# Nanobody variants against a Myxococcus SseB N-terminal domain-containing protein

Target sequence: MSGDAPKKEAAETIVDRLKRVESVLPPEGQAYHVLEAQNDAGERAGLWMTGPKGGIPVFQSREAATEALRFVPSPQALGYDAAAVRWAVHSLSSDEFRNLFLNPGLTLFVVHSMNDSGIEAQPL

Starting nanobody: QLQLVESGGGLVQAGGSMRLSCAASGTPVIDEMGWHRQAPGKQRELVAKISGDSTDYDDSVKGRFTISRDNTKNTVYLQMNSLKVEDTAVYYCAAYIFDGRMKFYWGQGTQVTVSS

Here is the predicted structure of the unmutated complex.
Amino acid sequence: MSGDAPKKEAAETIVDRLKRVESVLPPEGQAYHVLEAQNDAGERAGLWMTGPKGGIPVFQSREAATEALRFVPSPQALGYDAAAVRWAVHSLSSDEFRNLFLNPGLTLFVVHSMNDSGIEAQPL
Amino acid sequence: QLQLVESGGGLVQAGGSMRLSCAASGTPVIDEMGWHRQAPGKQRELVAKISGDSTDYDDSVKGRFTISRDNTKNTVYLQMNSLKVEDTAVYYCAAYIFDGRMKFYWGQGTQVTVSS
């Protein structure tokens, strides 16, 4: 009897992501936006908001990301460390987006729906 | 889209008890449900959450509040005992569904007012 665990469905590899990165870029002249933690002095804490099961929600406009600030719990309420005191909108540069997208340990979720009742997002 | 309806809030004297309920529409599998609250002038904060057999509580309510869930009705409850004036807030039910997508939902909230 083999001692191997059942094989898992393979996650998308860096090679798979390289093949499609150009097709998921935001339209020319636009960016994806994230919620990033700041400390009390307003300095970036280097932490992106992540959903309960993982993944990073990204917004298609700065306006949508700003609106999300009205509804999301604070970093402390989500269990981030004490240095993370508030969320702020950060517009991803092309390099930042590529680095996040090409990291196979991360999944970016594009927010398509947001209102007083909730947020829905789909993986890139 | 999932709808969440809170009930059970109101006015209660300090030291008293209150039970909040939240019913989710439809029959989706909901991975996590919970309660958040927002006091005037403050940010919304987690109060309690339940996911499968796991519960988690903010330190300020441990030992006083109990979250529970009736999976047959997609309903979550918050039993609040030994209430304090600082528990006064609007309480929001929240639900998370992960089915290859990321979905967060919350209700419109129910006011809890604790008088001294």
């Amino acid at each position: 009897m083999s001692g191997d665990a059942p094989k898992k469905e393979a996650a998308e590899t860096i090679v798979d992501r390289l093949k499609r990165v150009e097709s998921v870029l935001p339209p020319e002249g636009q960016a994806y936006h994230v919620l990033e933690a700041q400390n009390d002095a307003g300095e970036r804490a280097g932490l992106w908001m992540t959903g309960p099961k993982g993944g990073i929600p990204v917004f298609q406009s700065r306006e949508a990301a700003t609106e999300a600030l009205r509804f999301v719990p604070s970093p402390q309420a989500l269990g981030y460390d004490a240095a993370a005191v508030r969320w702020a909108v950060h517009s991803l540069s092309s390099d930042e987006f590529r680095n996040l997208f090409l990291n196979p340990g991360l999944t970016l979720f594009v927010v398509h729906s947001m209102n007083d009742s909730g947020i829905e997002a789909q993986p890139l | 889209q999932l709808q969440l309806v809170e009930s059970g809030g109101g006015l209660v004297q300090a030291g008293g008890s209150m039970r909040l309920s939240c019913a989710a529409s439809g029959t989706p599998v909901i991975d996590e449900m919970g309660w958040h609250r927002q006091a005037p002038g403050k940010q919304r904060e987690l109060v309690a959450k339940i996911s499968g057999d796991s519960t988690d509580y903010d330190d300020s309510v441990k030992g006083r509040f109990t979250i529970s869930r009736d999976n047959t009705k997609n309903t979550v409850y918050l039993q609040m005992n030994s209430l304090k004036v600082e528990d006064t807030a609007v309480y929001y039910c929240a639900a998370y569904i992960f089915d290859g997508r990321m979905k967060f939902y919350w209700g419109q909230g129910t006011q809890v007012t604790v008088s001294s």

In the starting model, the binder's CDR3 ran along a target strand, making backbone hydrogen bonds to Ile119 and Ala121, and reached the target loop carrying Pro52 and Lys53. The binder's framework met target Phe71, Pro73 and Ala77. Numbering is sequential along each chain and follows no antibody scheme. All structures and binding outcomes here are predictions, with no measurements behind them.

## 1. Y105N

Binder Tyr105 in CDR3 lay against target Glu120 and hydrogen-bonded to it. With asparagine, predicted affinity was lower, and the starting design remained the parent, the best so far. No reliable pose emerged, but asparagine may be too short to keep both interactions.

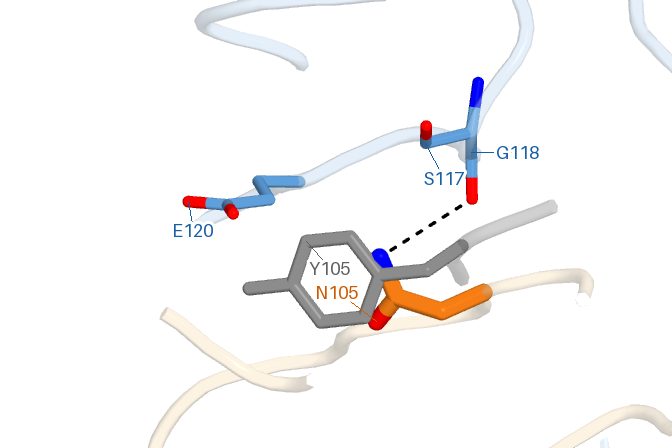
Y105N near target Ser117, Gly118 and Glu120, with the old side chain gray, the new one orange and target residues blue. Here and below, any dashes link polar atoms that lie close in one sampled model; the description keeps to bonds found in a majority of the models.

## 2. R101M and F104I

In CDR3, Arg101 rested on target Gln122, while Phe104 made a backbone hydrogen bond with target Ile119. The calculation disfavored the pair. The binder could not be placed with confidence, and neither change can be blamed alone.

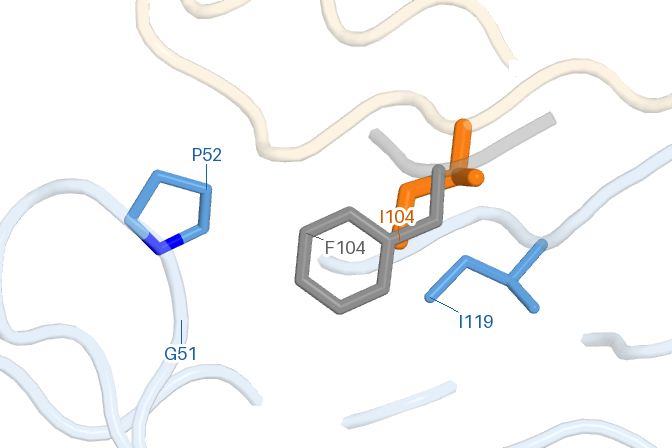
F104I beside target Gly51, Pro52 and Ile119.

## 3. G100F

Binder Gly100 in CDR3 only grazed target Phe109 and Pro123. Computed binding went down with phenylalanine. The pose was uncertain, though the loop may need glycine's flexibility or lack room for a ring.

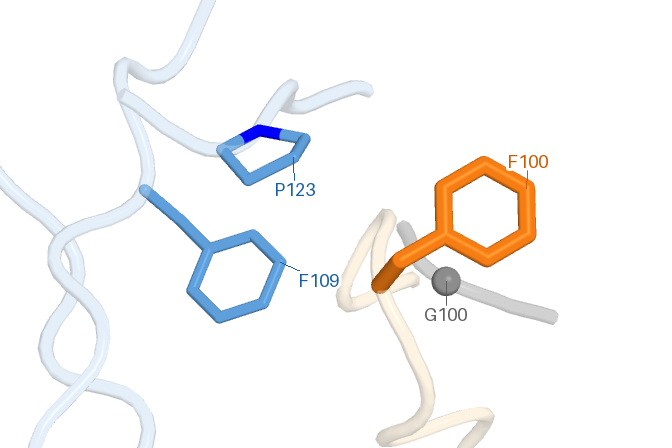
G100F near target Phe109 and Pro123.

## 4. R101S

Binder Arg101, which leaned on target Gln122, became serine. Predicted affinity was higher, and this design became the parent. Serine only brushed target Phe109, Ala121, Gln122 and Pro123, so the gain may have come from removing a poorly suited arginine.

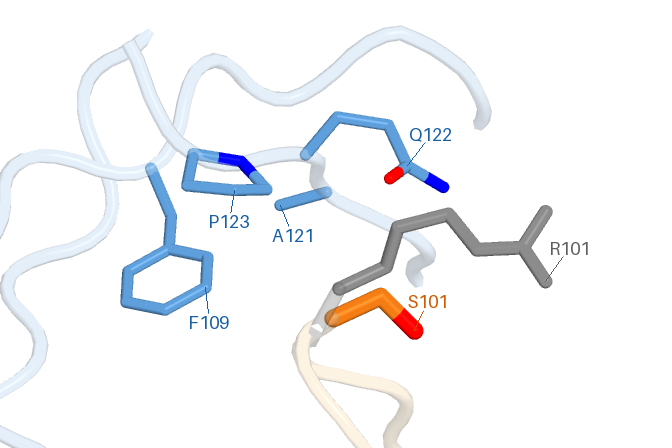
R101S among target Phe109, Ala121, Gln122 and Pro123.

## 5. M102R

Binder Met102 in CDR3 nestled against target Gly55, Pro57 and Phe109, its backbone bonded to Ala121. Arginine was predicted to destabilize the complex. It kept the Phe109 and Ala121 contacts and hydrogen-bonded to the Pro52 backbone, while binder Arg44 gained contact with target Phe71. Losing the nonpolar fit against Gly55 and Pro57 probably outweighed these additions.

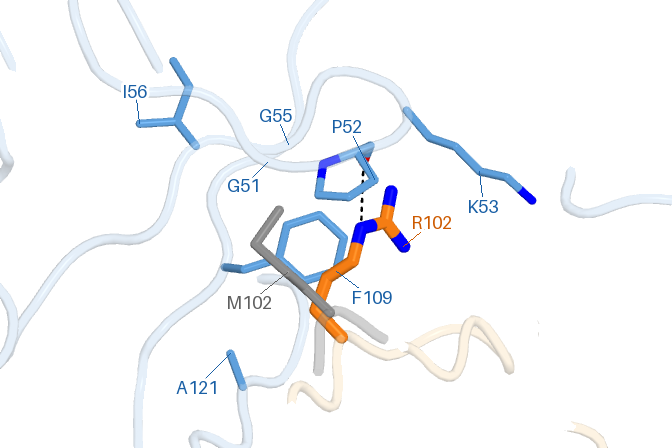
M102R with target Pro52, Gly55, Phe109 and Ala121.

## 6. Y96W and G100R

In CDR3, Tyr96 sat on target Pro52, and Gly100 skimmed target Phe109 and Pro123. Computed binding fell sharply, leaving no dependable pose. Both changes added bulk, so crowding is plausible, although their effects were not separated.

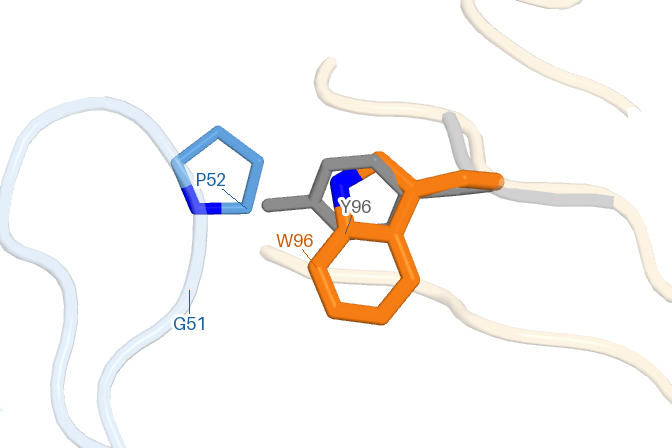
Y96W laid onto the earlier design's pose, near target Gly51 and Pro52.

## 7. D56Y

Binder Asp56 in CDR2 had no consistent contact with the target. Tyrosine left predicted affinity essentially unchanged, and the parent was kept. The ring just reached target Ala77, apparently too lightly to matter.

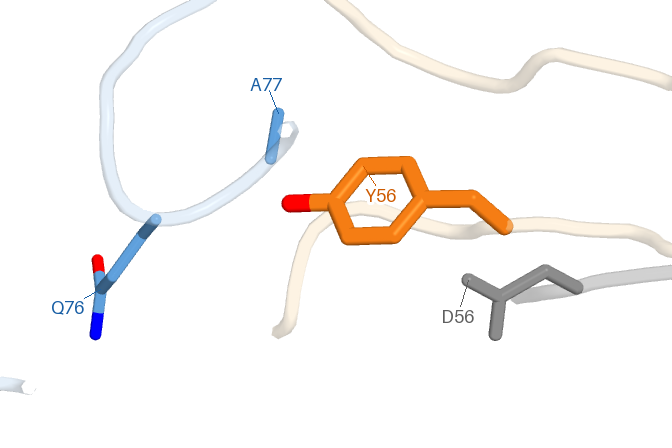
D56Y near target Gln76 and Ala77.

## 8. Y96F

This change removed the hydroxyl from binder Tyr96, which rested on target Pro52. Computed binding held about level, so the parent stayed. Phenylalanine kept the proline contact, suggesting that the hydroxyl contributed little.

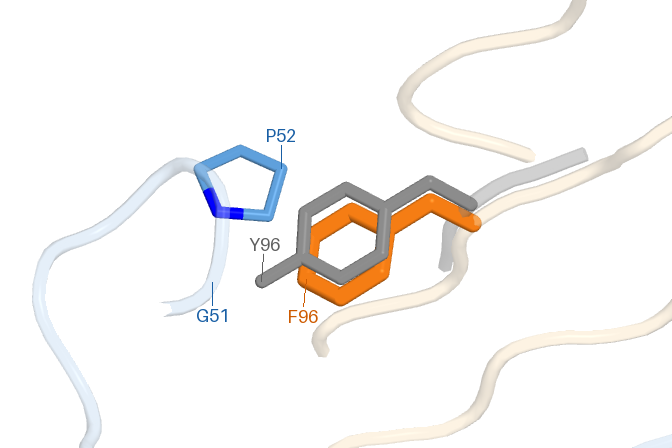
Y96F beside target Gly51 and Pro52.

## 9. Y96R and S101N

Binder Tyr96 contacted target Pro52, and Ser101 lay loosely by target Phe109 and Ala121 through Pro123. Together the changes were disfavored by the calculation. Arg96 scarcely met Pro52, although Asn101 settled on Gln122 and binder Arg44 gained contacts with target Phe71 and Ser74. Losing the nonpolar cover on proline may have mattered, but neither change was tested alone.

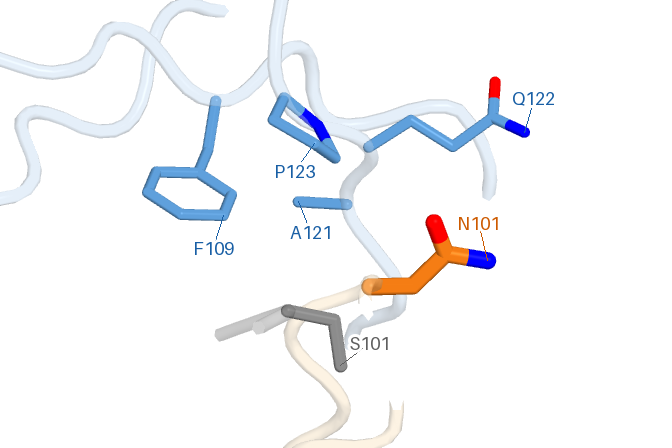
S101N among target Phe109, Ala121, Gln122 and Pro123.

## 10. D56Y and F98Q

Binder Asp56 lacked a steady partner, while Phe98 in CDR3 lay against target Lys53 and Phe109. Computed binding went up, and both changes entered the parent. Gln98 kept both contacts and added a backbone hydrogen bond to Lys53. Tyr56 rested on target Ala77, and binder Leu46 met target Pro73. D56Y alone had been neutral, which points to Gln98 or to the combination.

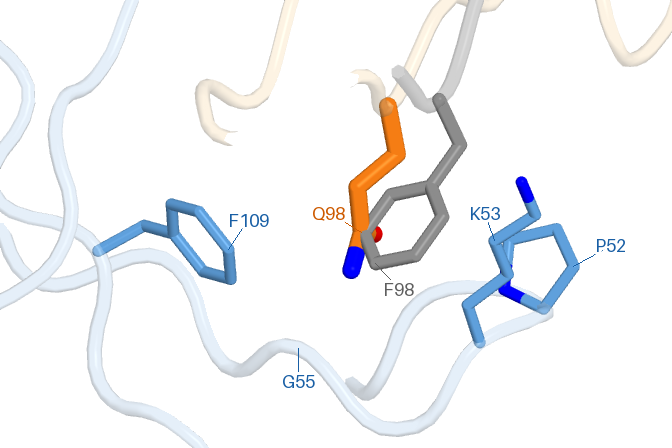
F98Q with target Pro52, Lys53, Gly55 and Phe109.

## 11. Y96F

Binder Tyr96, still against target Pro52, was changed to phenylalanine in the new parent. The change was predicted to stabilize the complex and was carried forward. Phe96 touched both Pro52 and Lys53. The contrast with design 8 suggests that nearby Gln98 altered how the ring met this loop.

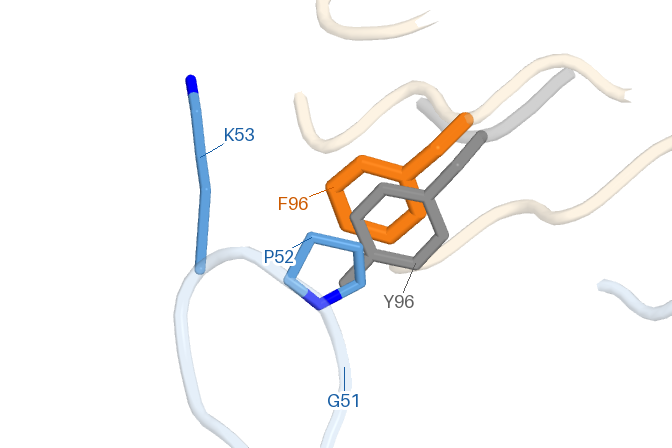
Y96F beside target Gly51, Pro52 and Lys53.

## 12. S101V

Binder Ser101 made only glancing contact with target Phe109 and Ala121 through Pro123. Valine lowered predicted affinity despite sitting more firmly on Gln122. Its branching close to the backbone may suit this loop poorly.

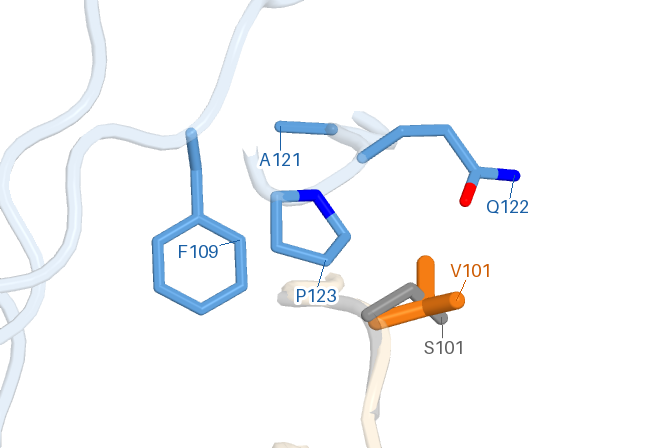
S101V among target Phe109, Ala121, Gln122 and Pro123.

## 13. E32L and Y105H

Binder Glu32 in CDR1 touched target Pro52, and Tyr105 held target Glu120 through close contact and a hydrogen bond. The calculation strongly disfavored this design and gave no trustworthy pose. Disturbing either side of the interface could have been responsible.

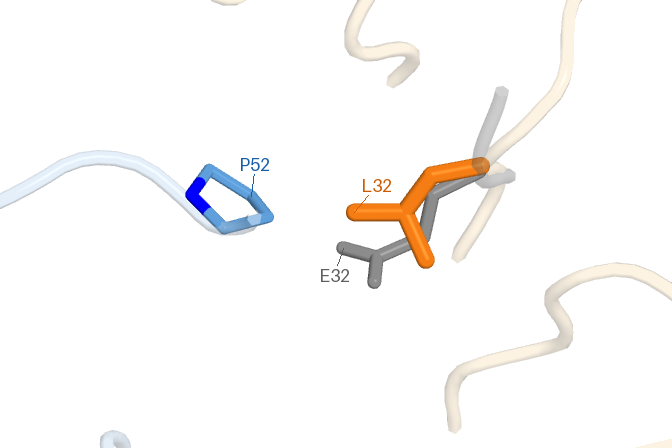
E32L laid onto the earlier design's pose, near target Pro52.

## 14. S101F

Phenylalanine replaced binder Ser101, which lightly touched target Gln122 and its neighbors. Predicted affinity was about the same, and serine stayed. The ring lay against target Ala121 and Gln122, so size alone cannot explain the preferences here.

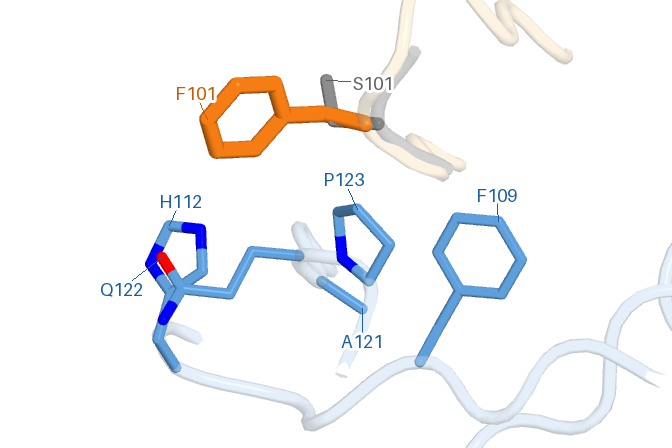
S101F with target Phe109, His112, Ala121, Gln122 and Pro123.

## 15. S101L and Y105H

Binder Ser101 sat loosely near target Gln122, while Tyr105 leaned on and hydrogen-bonded to target Glu120. Computed binding dropped steeply. Leu101 contacted Gln122, and His105 kept only the hydrogen bond. Binder Glu32 and Phe104 both left target Pro52, although the Gln98 backbone bonded to target Lys53. Y105H was shared with design 13, making it a suspect, but it was never isolated.

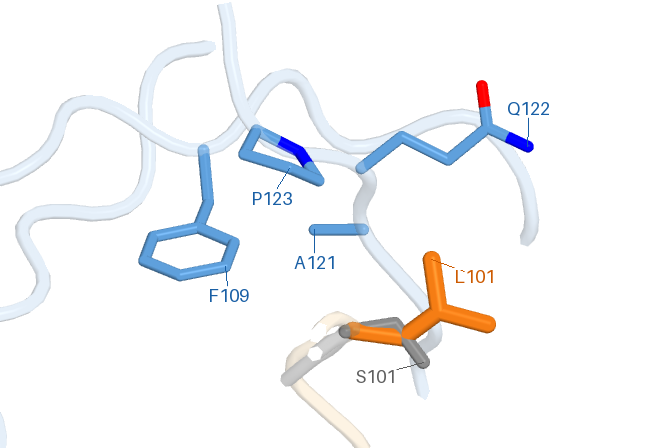
S101L among target Phe109, Ala121, Gln122 and Pro123.

## 16. K103F

Binder Lys103 in CDR3 lay along target Glu120. With phenylalanine, predicted affinity was far lower. The ring still touched Glu120, but binder Glu32 and Phe104 lost target Pro52, while the Gln98 bond to target Lys53 appeared. A flexible, positive side chain probably suits the glutamate better, even though no salt bridge was modelled.

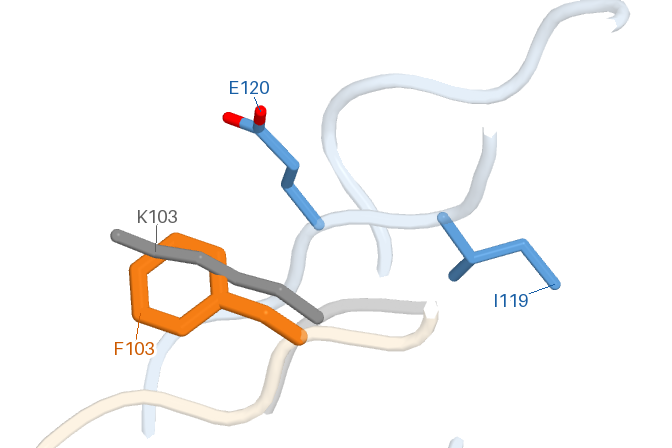
K103F beside target Ile119 and Glu120.

## 17. F96V

Binder Phe96 contacted target Pro52 and Lys53. Valine made little difference to computed binding, and the parent was retained. Val96 kept only Pro52. Binder Asp31 and Lys49 gained contacts with target Pro52 and Ala77, respectively, while Phe104 and Tyr105 lost some packing and binder Arg44 approached the like-charged target Arg70. These shifts may have cancelled out.

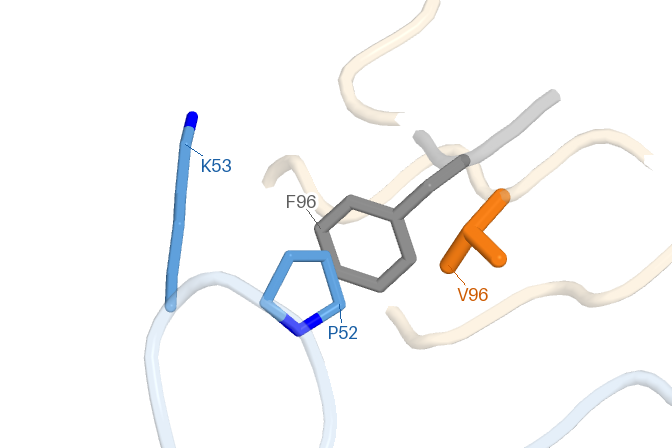
F96V beside target Pro52 and Lys53.

## 18. Y105M

Methionine replaced binder Tyr105, the hydrogen-bonding partner lying against target Glu120. The change was predicted to destabilize the complex. Met105 touched target Ser117 instead, and binder Glu32 and Phe104 lost target Pro52, though Gln98 bonded to target Lys53. Tyrosine's combination of ring and hydroxyl seems to fit Glu120 better than any replacement tried.

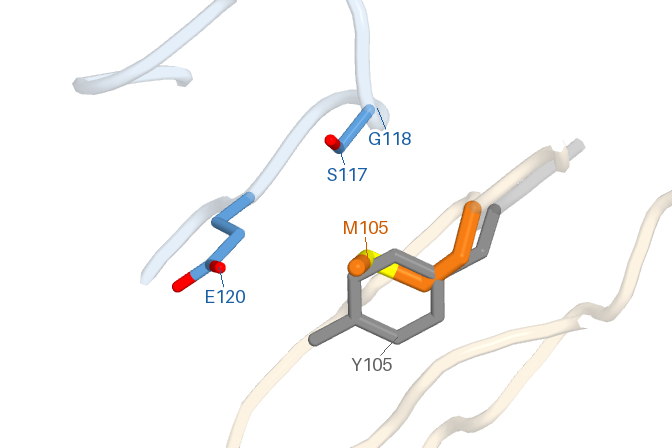
Y105M near target Ser117, Gly118 and Glu120.

## The final design and the target's preferences

Design 11 ranked best overall. It carried D56Y, Y96F, F98Q and R101S, with a confidently modelled interface and far higher predicted affinity than the start.

Final nanobody: QLQLVESGGGLVQAGGSMRLSCAASGTPVIDEMGWHRQAPGKQRELVAKISGDSTYYDDSVKGRFTISRDNTKNTVYLQMNSLKVEDTAVYYCAAFIQDGSMKFYWGQGTQVTVSS

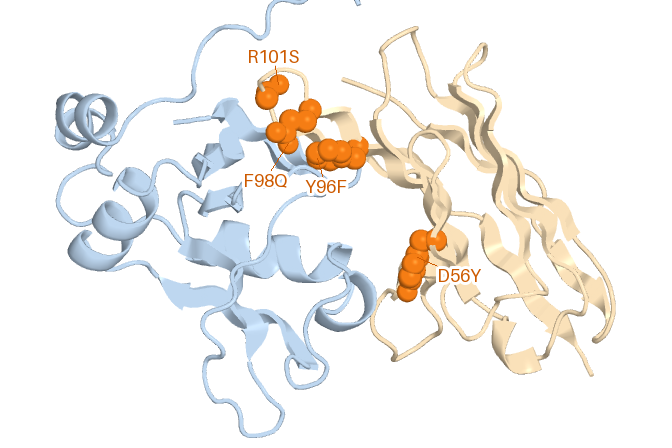
The final complex, with the target pale blue, the binder pale orange and side chains that differ from the start as orange spheres.

The predictions favor a binder whose residues 102, 104 and 106 pair through their backbones with target Ala121, Ile119 and Ser117. Along this stretch they favor nonpolar Met102 against target Gly55, Pro57 and Phe109, with positive Lys103 and aromatic, hydrogen-bonding Tyr105 at target Glu120. Binder Trp106 covered target Phe71 and Asp116 through Ile119, but was never varied.

At the target's Pro52 and Lys53 loop, the calculation favors a nonpolar residue at binder position 96, either phenylalanine or valine, in the company of Gln98 and Tyr56. In the final model, binder Asp31 also formed a salt bridge with Lys53. Position 101 did best with serine or phenylalanine.

The predictions argue against arginine or valine at 101, arginine at 102, phenylalanine at 103, replacing Tyr105, and probably any bulky residue at 100. Added contacts alone were a poor guide to computed binding.